# Side-chain substitutions in a minibinder against a Bacillota thioredoxin domain-containing protein

The site on this thioredoxin domain-containing protein from Bacillota poses a problem of mixed chemistry. A helical stretch interleaves aliphatic and charged side chains, while nearby loops present a tryptophan and a methionine. A binder has to cover nonpolar surface while leaving the neighboring charges solvated or paired.

Target sequence: MKKLHNKEEMEQVITRPGIHMFLFTAPWCGDCLYIKPFLPELEKKYDDQMDFYEFDRDECLDLAIELGIMGIPSFVAYENGKQISSFISSLRKTKTEIEQYFDQTIEQGGNASC

Starting minibinder, 72 residues: PSYGEHYEAFFKRMFARLAELIREKGDDALLEELMKVKRLADAFTDEDWDHLFDNEEFMRDLARVIRKLKNQ

A model of the two together, with the target as the first chain:
């Protein structure tokens, strides 16, 4: 996953075509460590449908405030410069739950023409 | 490192930053809302911080302050 460091980098990404998925984590976070082993598999599975980026939530306080990222690991997705979905909680997220969230996000992106 | 200790540190930073942003806007009513949430957190035990996201009052009230700040 490509690591970003601030809102300006995020703003440059979200103006590009396609769905951009942002993961917020921290190195101390055990639930974040739980998902790390299967993230590469998910990145490969969804590579042709979305791009993936990671923020350290503790290094990006202003962005976390703006997006309401109070728990981690959390996901936020953008398309055409607008947030289209989020999966924000402190709860441990299973691979299946993350796959379901990614599938729902792709469906929402497909509905944008409606 | 304790799960609750990391969240306590993060939210203390968040309270300080929110207070700074609200003062810059001069919104005394919203600052008072933030201070009420901070007083709730000041009474938290270590166990409260470990189960922070189960505290509906804290989570709702803090989310409301953030939402009002963003709408300004």
């Amino acid at each position: 996953m490509k690591k970003l460091h601030n809102k300006e980098e995020m703003e440059q990404v979200i103006t590009r075509p396609g769905i951009h998925m942002f993961l917020f984590t921290a190195p101390w976070c055990g639930d974040c460590l739980y998902i790390k082993p299967f993230l590469p598999e998910l990145e490969k599975k969804y590579d042709d449908q979305m791009d993936f980026y990671e923020f350290d939530r503790d290094e990006c306080l202003d962005l976390a405030i703006e997006l309401g990222i109070m728990g981690i690991p959390s996901f936020v997705a953008y398309e055409n410069g607008k947030q289209i979905s989020s999966f924000i909680s402190s709860l441990r997220k299973t691979k299946t739950e993350i796959e379901q969230y990614f599938d729902q996000t792709i469906e929402q992106g497909g509905n944008a023409s409606c | 490192p304790s799960y609750g200790e990391h969240y306590e540190a993060f939210f203390k930073r968040m309270f300080a930053r929110l207070a700074e942003l609200i003062r810059e806007k001069g919104d005394d009513a919203l600052l008072e809302e933030l201070m009420k949430v901070k007083r709730l957190a000041d009474a938290f035990t270590d166990e409260d911080w470990d189960h922070l996201f189960d505290n509906e009052e804290f989570m709702r009230d803090l989310a409301r302050v953030i939402r009002k700040l963003k709408n300004q």

All structures and effects on binding are computed, and none has been tested experimentally. Substitutions always refer to the binder.

## Step 1. Phe53Ile

The predicted effect of Phe53Ile is neutral. In binder helix 3, Phe53 rests against target Met70, Gly71 and Ser90, whereas isoleucine reaches only Ser90. The ring's additional contacts appear dispensable, and the starting design is retained.

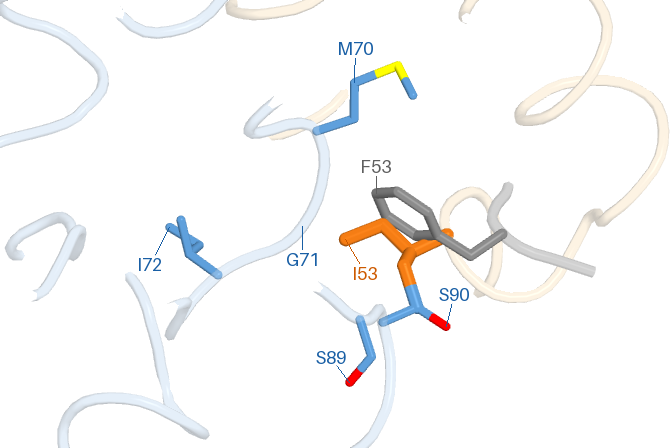
Phe53Ile, with the old side chain in gray, the new one in orange and target residues, including Met70, Gly71 and Ser90, in blue. The close-ups each come from a single predicted structure, whose polar contacts are dashed; a bond that most other predictions lack is treated as absent in the text.

## Step 2. Phe10His + Arg17Gln

Next to the starting design, the Phe10His + Arg17Gln variant is predicted to bind worse. In binder helix 1, Phe10 lies against target Arg57 and Leu61, while Arg17 covers target Leu61 and Ile65 and forms a salt bridge with Asp62. The variant cannot be placed reliably on the target. Either the more polar ring or the lost charge could be responsible.

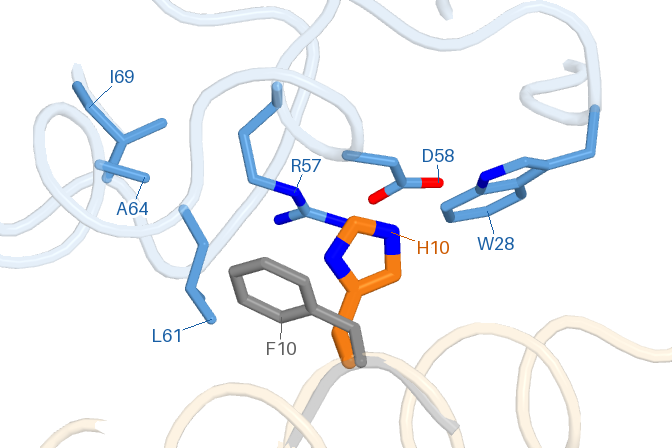
Phe10His, overlaid on the earlier design's pose, near target Arg57, Asp58 and Leu61.

## Step 3. Arg17His

Built from the starting design, the Arg17His variant is the weaker binder in the model. Its binding geometry is uncertain, but histidine is short and mostly neutral, making it an unlikely replacement in the salt bridge to target Asp62.

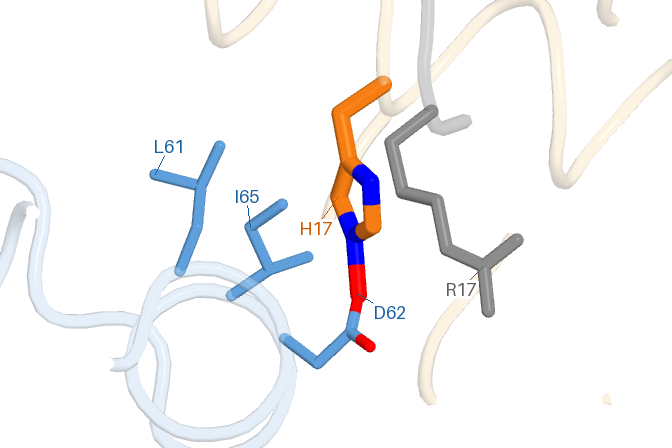
Arg17His beside target Leu61, Asp62 and Ile65.

## Step 4. Arg17Lys

With Arg17Lys in place, predicted binding is weaker than for the starting design. Lysine keeps the positive charge, yet no dependable arrangement emerges. This suggests that arginine's reach and flat guanidinium group help it pair with target Asp62 while lying across Leu61 and Ile65.

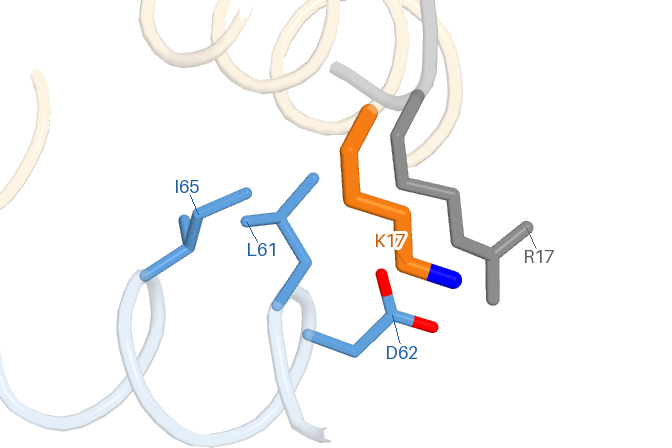
Arg17Lys beside target Leu61, Asp62 and Ile65.

## Step 5. Tyr7Glu

The Tyr7Glu variant gains substantially in predicted affinity. In binder helix 1, tyrosine contacts target Trp28 and Gly71 and hydrogen-bonds to the backbone of Ile72. Glutamate keeps the Trp28 contact and exchanges the others for a salt bridge with target Arg57, the likely source of the gain. This variant becomes the best design so far.

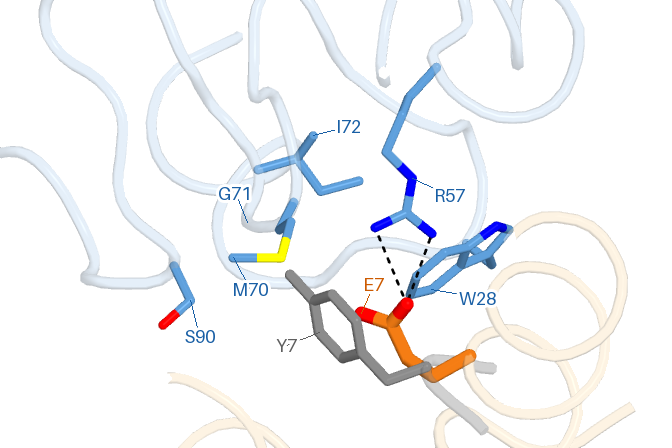
Tyr7Glu among target Trp28, Arg57, Gly71 and Ile72.

## Step 6. Glu7Gln

For Glu7Gln, the computed result is a loss. Glutamine still touches target Trp28, but a hydrogen bond replaces the salt bridge to Arg57. Because the side chains are nearly the same size, the comparison points to the value of the negative charge, and Glu7 stays.

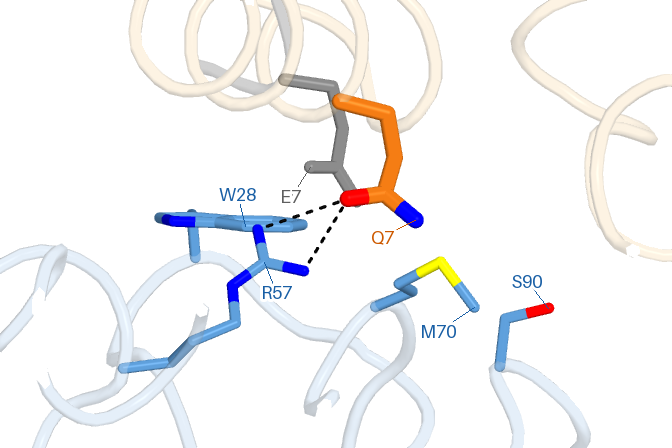
Glu7Gln near target Trp28 and Arg57.

## Step 7. Arg13Met + Lys70Glu

Compared with the best design so far, Arg13Met + Lys70Glu is expected to bind far worse. Arg13, in binder helix 1, hydrogen-bonds to the backbone of target Asp58 and leans on Leu61, which methionine only grazes. Lys70, in binder helix 4, contacts target Glu66 and bonds to its backbone, whereas glutamate merely brushes Ile65 and Glu66. Lost hydrogen bonds and repulsion from this acidic stretch may both contribute.

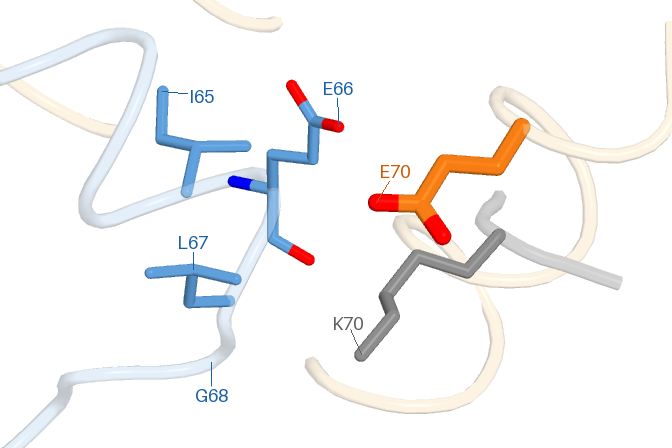
Lys70Glu near target Ile65 and Glu66.

## Step 8. Glu7Gln + Arg13Trp

Made from the best design so far, Glu7Gln + Arg13Trp is modeled as a much weaker binder. It has no well-defined placement and lacks the groups that paired with target Arg57 and the Asp58 backbone. Glu7Gln alone costs less, so the bulky tryptophan probably adds to the penalty.

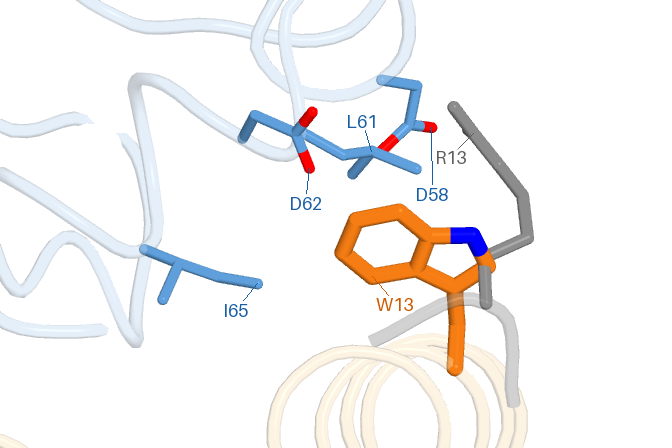
Arg13Trp near target Asp58, Leu61 and Asp62.

## Step 9. Ala29Lys

With Ala29Lys, computed binding is about the same as for the best design so far. Neither side chain at this position in binder helix 2 makes a lasting target contact, which may explain the tolerance. The substitution is not carried forward.

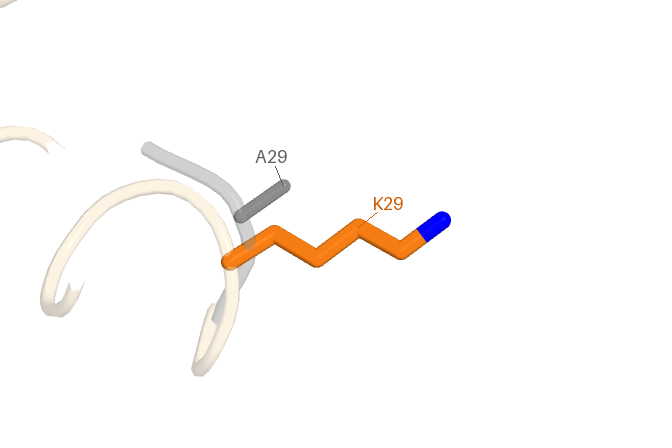
Ala29Lys, with no target residue close enough to be drawn.

## Step 10. Leu62Asp + Lys70Arg

The Leu62Asp + Lys70Arg variant loses considerable predicted affinity. These helix 4 positions originally engage target Met70 and Glu66, respectively, and the new contacts are unresolved. Placing a carboxylate against methionine is plausibly costly, although its effect cannot be separated from that of the arginine.

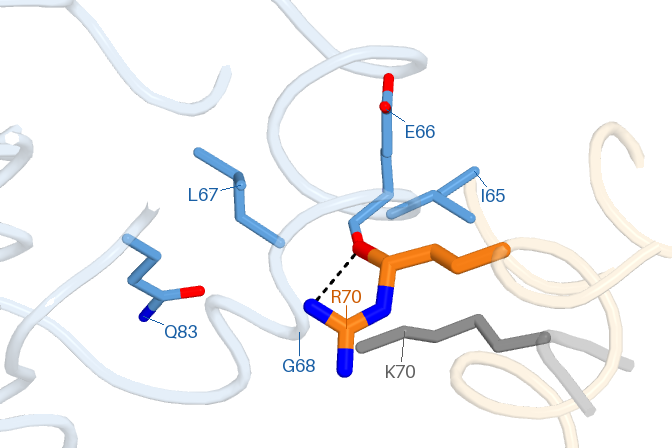
Lys70Arg near target Ile65, Glu66 and Gln83.

## Step 11. His6Arg

The predicted verdict on His6Arg is a loss. Both side chains reach target Trp28 from binder helix 1, so the contacts do not explain the difference.

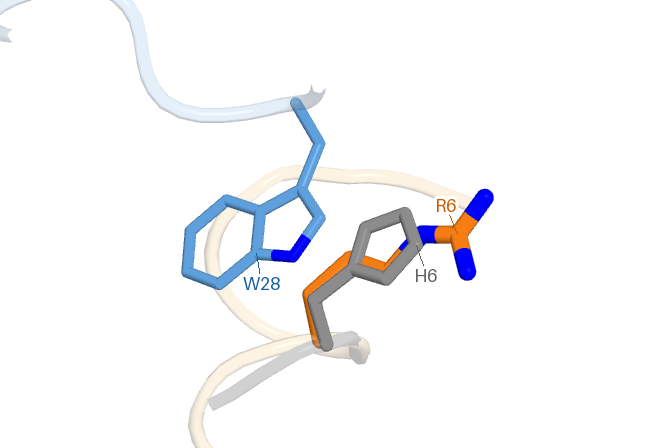
His6Arg beside target Trp28.

## Step 12. Phe11Leu + Lys70Asn

Relative to the best design so far, Phe11Leu + Lys70Asn binds worse in the model. Phe11, in binder helix 1, presses against target Met70, which leucine scarcely reaches. Asparagine keeps lysine's contacts with target Glu66 and adds a hydrogen bond to the backbone of target Ile65, a residue that binder Ile66 now also touches. Looser packing or the missing positive charge may outweigh these additions.

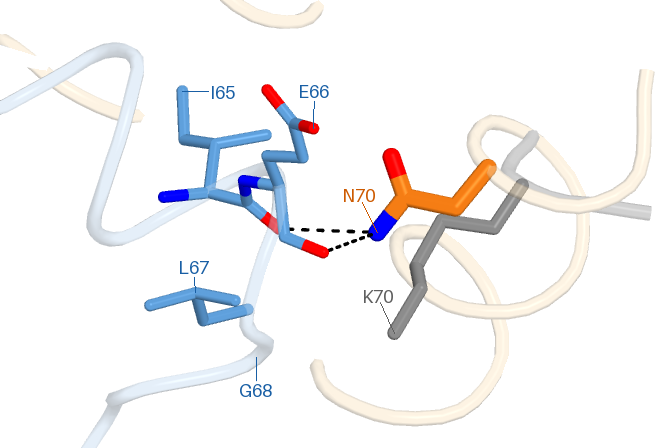
Lys70Asn near target Ile65 and Glu66.

## Step 13. Phe10Leu

Derived from the best design so far, the Phe10Leu variant is predicted to be far weaker. Phenylalanine spans target Arg57, Asp58 and Leu61, while the leucine variant has no reliable binding geometry. Hydrophobicity alone seems insufficient here without the broad ring.

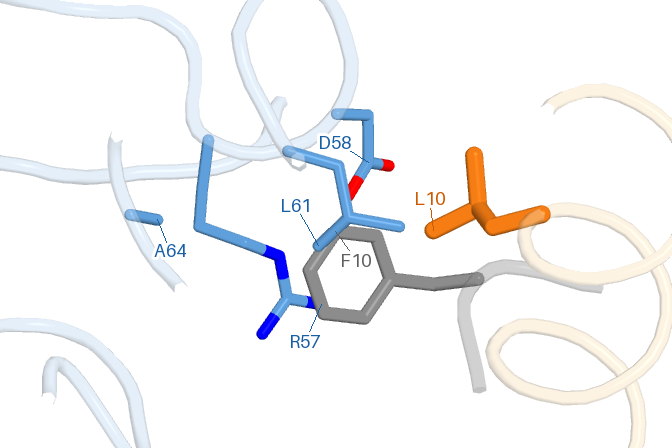
Phe10Leu among target Arg57, Asp58, Leu61 and Ala64.

## Step 14. Leu18Phe

With Leu18Phe in place, modeled binding is much weaker than for the best design so far. Leucine in binder helix 1 meets target Ile65. The larger, rigid ring may crowd this spot, although the variant's placement is too uncertain to confirm that.

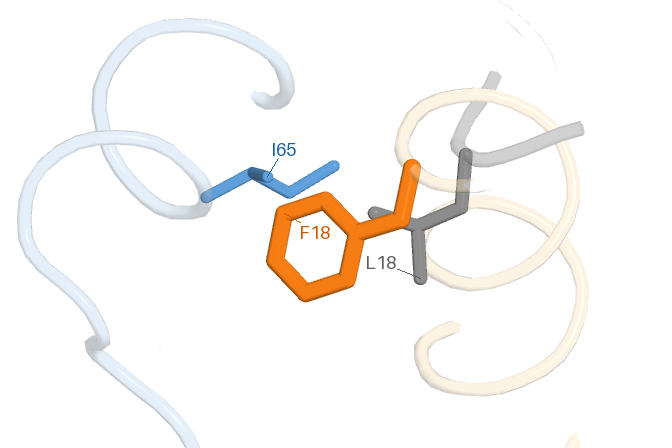
Leu18Phe beside target Ile65.

## Step 15. Phe10Met + Arg17His

The Phe10Met + Arg17His variant drops sharply in expected affinity. It removes both the ring against target Arg57 and Leu61 and the charge facing Asp62, and yields no trustworthy complex. The loss exceeds that of Arg17His alone, suggesting that flexible methionine also replaces phenylalanine poorly.

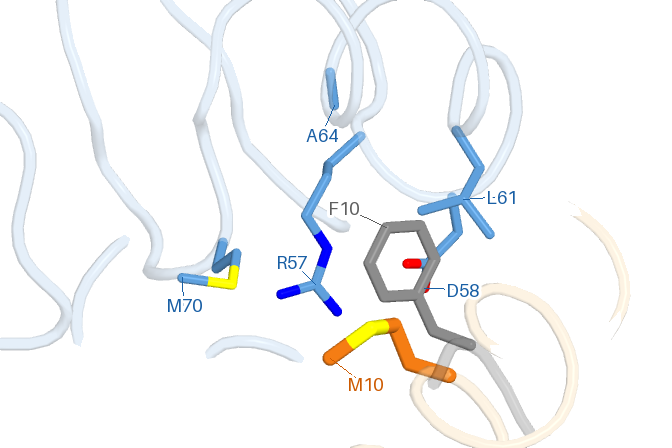
Phe10Met among target Arg57, Asp58, Leu61 and Ala64.

## Step 16. Glu32Ala + Phe53His

For Glu32Ala + Phe53His, the computed result is a gain. Position 32, in binder helix 2, has no persistent target contact before or after. Histidine keeps the contact with target Ser90 but gives up Met70 and Gly71. These changes do not account for the improvement, and neither substitution can be credited alone. Both join Glu7 in the best design so far.

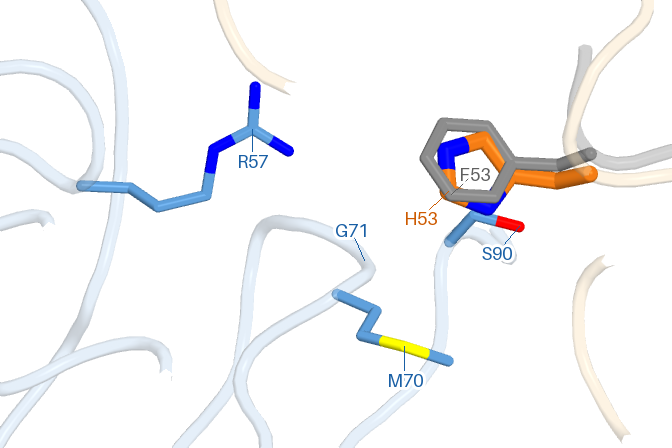
Phe53His near target Met70, Gly71 and Ser90.

## Step 17. Leu52Val

Next to the best design so far, the Leu52Val variant is predicted to bind better. Neither residue at this helix 3 position steadily touches the target. Elsewhere, binder Phe10 loses contact with target Asp58, and binder Ile66 with target Met70. The binder may repack slightly, but the contacts leave the gain unexplained. Val52 is kept.

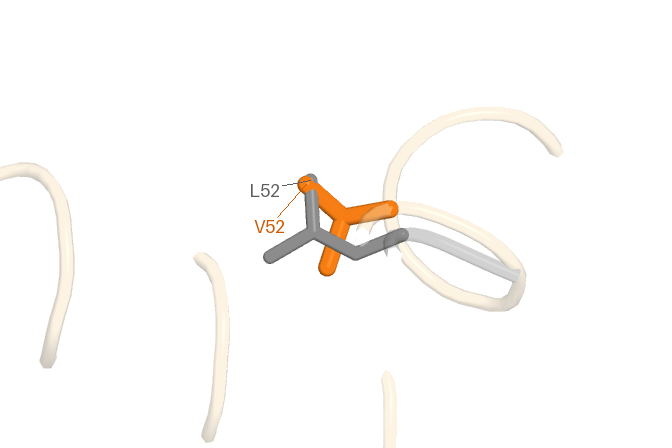
Leu52Val, with no target residue near enough to be shown.

## The resulting design and the target's preferences

The best design overall carries Tyr7Glu + Glu32Ala + Leu52Val + Phe53His. Its interface is modeled with confidence, and it is predicted to bind far better than the starting design.

Final sequence: PSYGEHEEAFFKRMFARLAELIREKGDDALLAELMKVKRLADAFTDEDWDHVHDNEEFMRDLARVIRKLKNQ

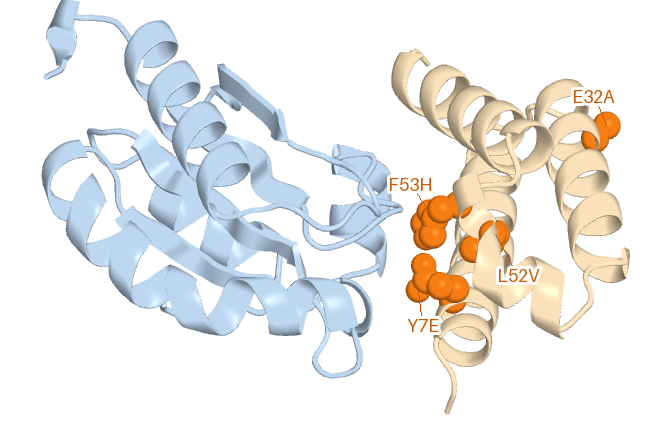
The final complex, with the target in pale blue, the binder in pale orange and side chains that differ from the start as orange spheres.

The predictions favor a binder whose first helix matches charges on either side of a nonpolar patch: glutamate at position 7 for target Arg57, and arginine at 17 for target Asp62. Around target Leu61 and Ile65, they favor phenylalanine at 10 and leucine at 18, alongside the unvaried binder Met14. Binder Tyr3 and His6 cover target Trp28, with histidine preferred over arginine.

Binder Phe11, Met59 and Leu62 give target Met70 a nonpolar setting, while binder Arg13 and Lys70 donate hydrogen bonds to the target backbone. Support for keeping them is less direct, since Met59 is never varied and the others change only in pairs. Position 53 is more permissive, and its histidine contacts target Met70 and Ser90 in the final model.

The predictions disfavor neutralizing binder Glu7, shortening Arg17, exchanging the Phe10 ring for a nonaromatic chain, or placing a larger ring at position 18. More tentatively, they argue against acidic side chains facing target Met70 or Glu66.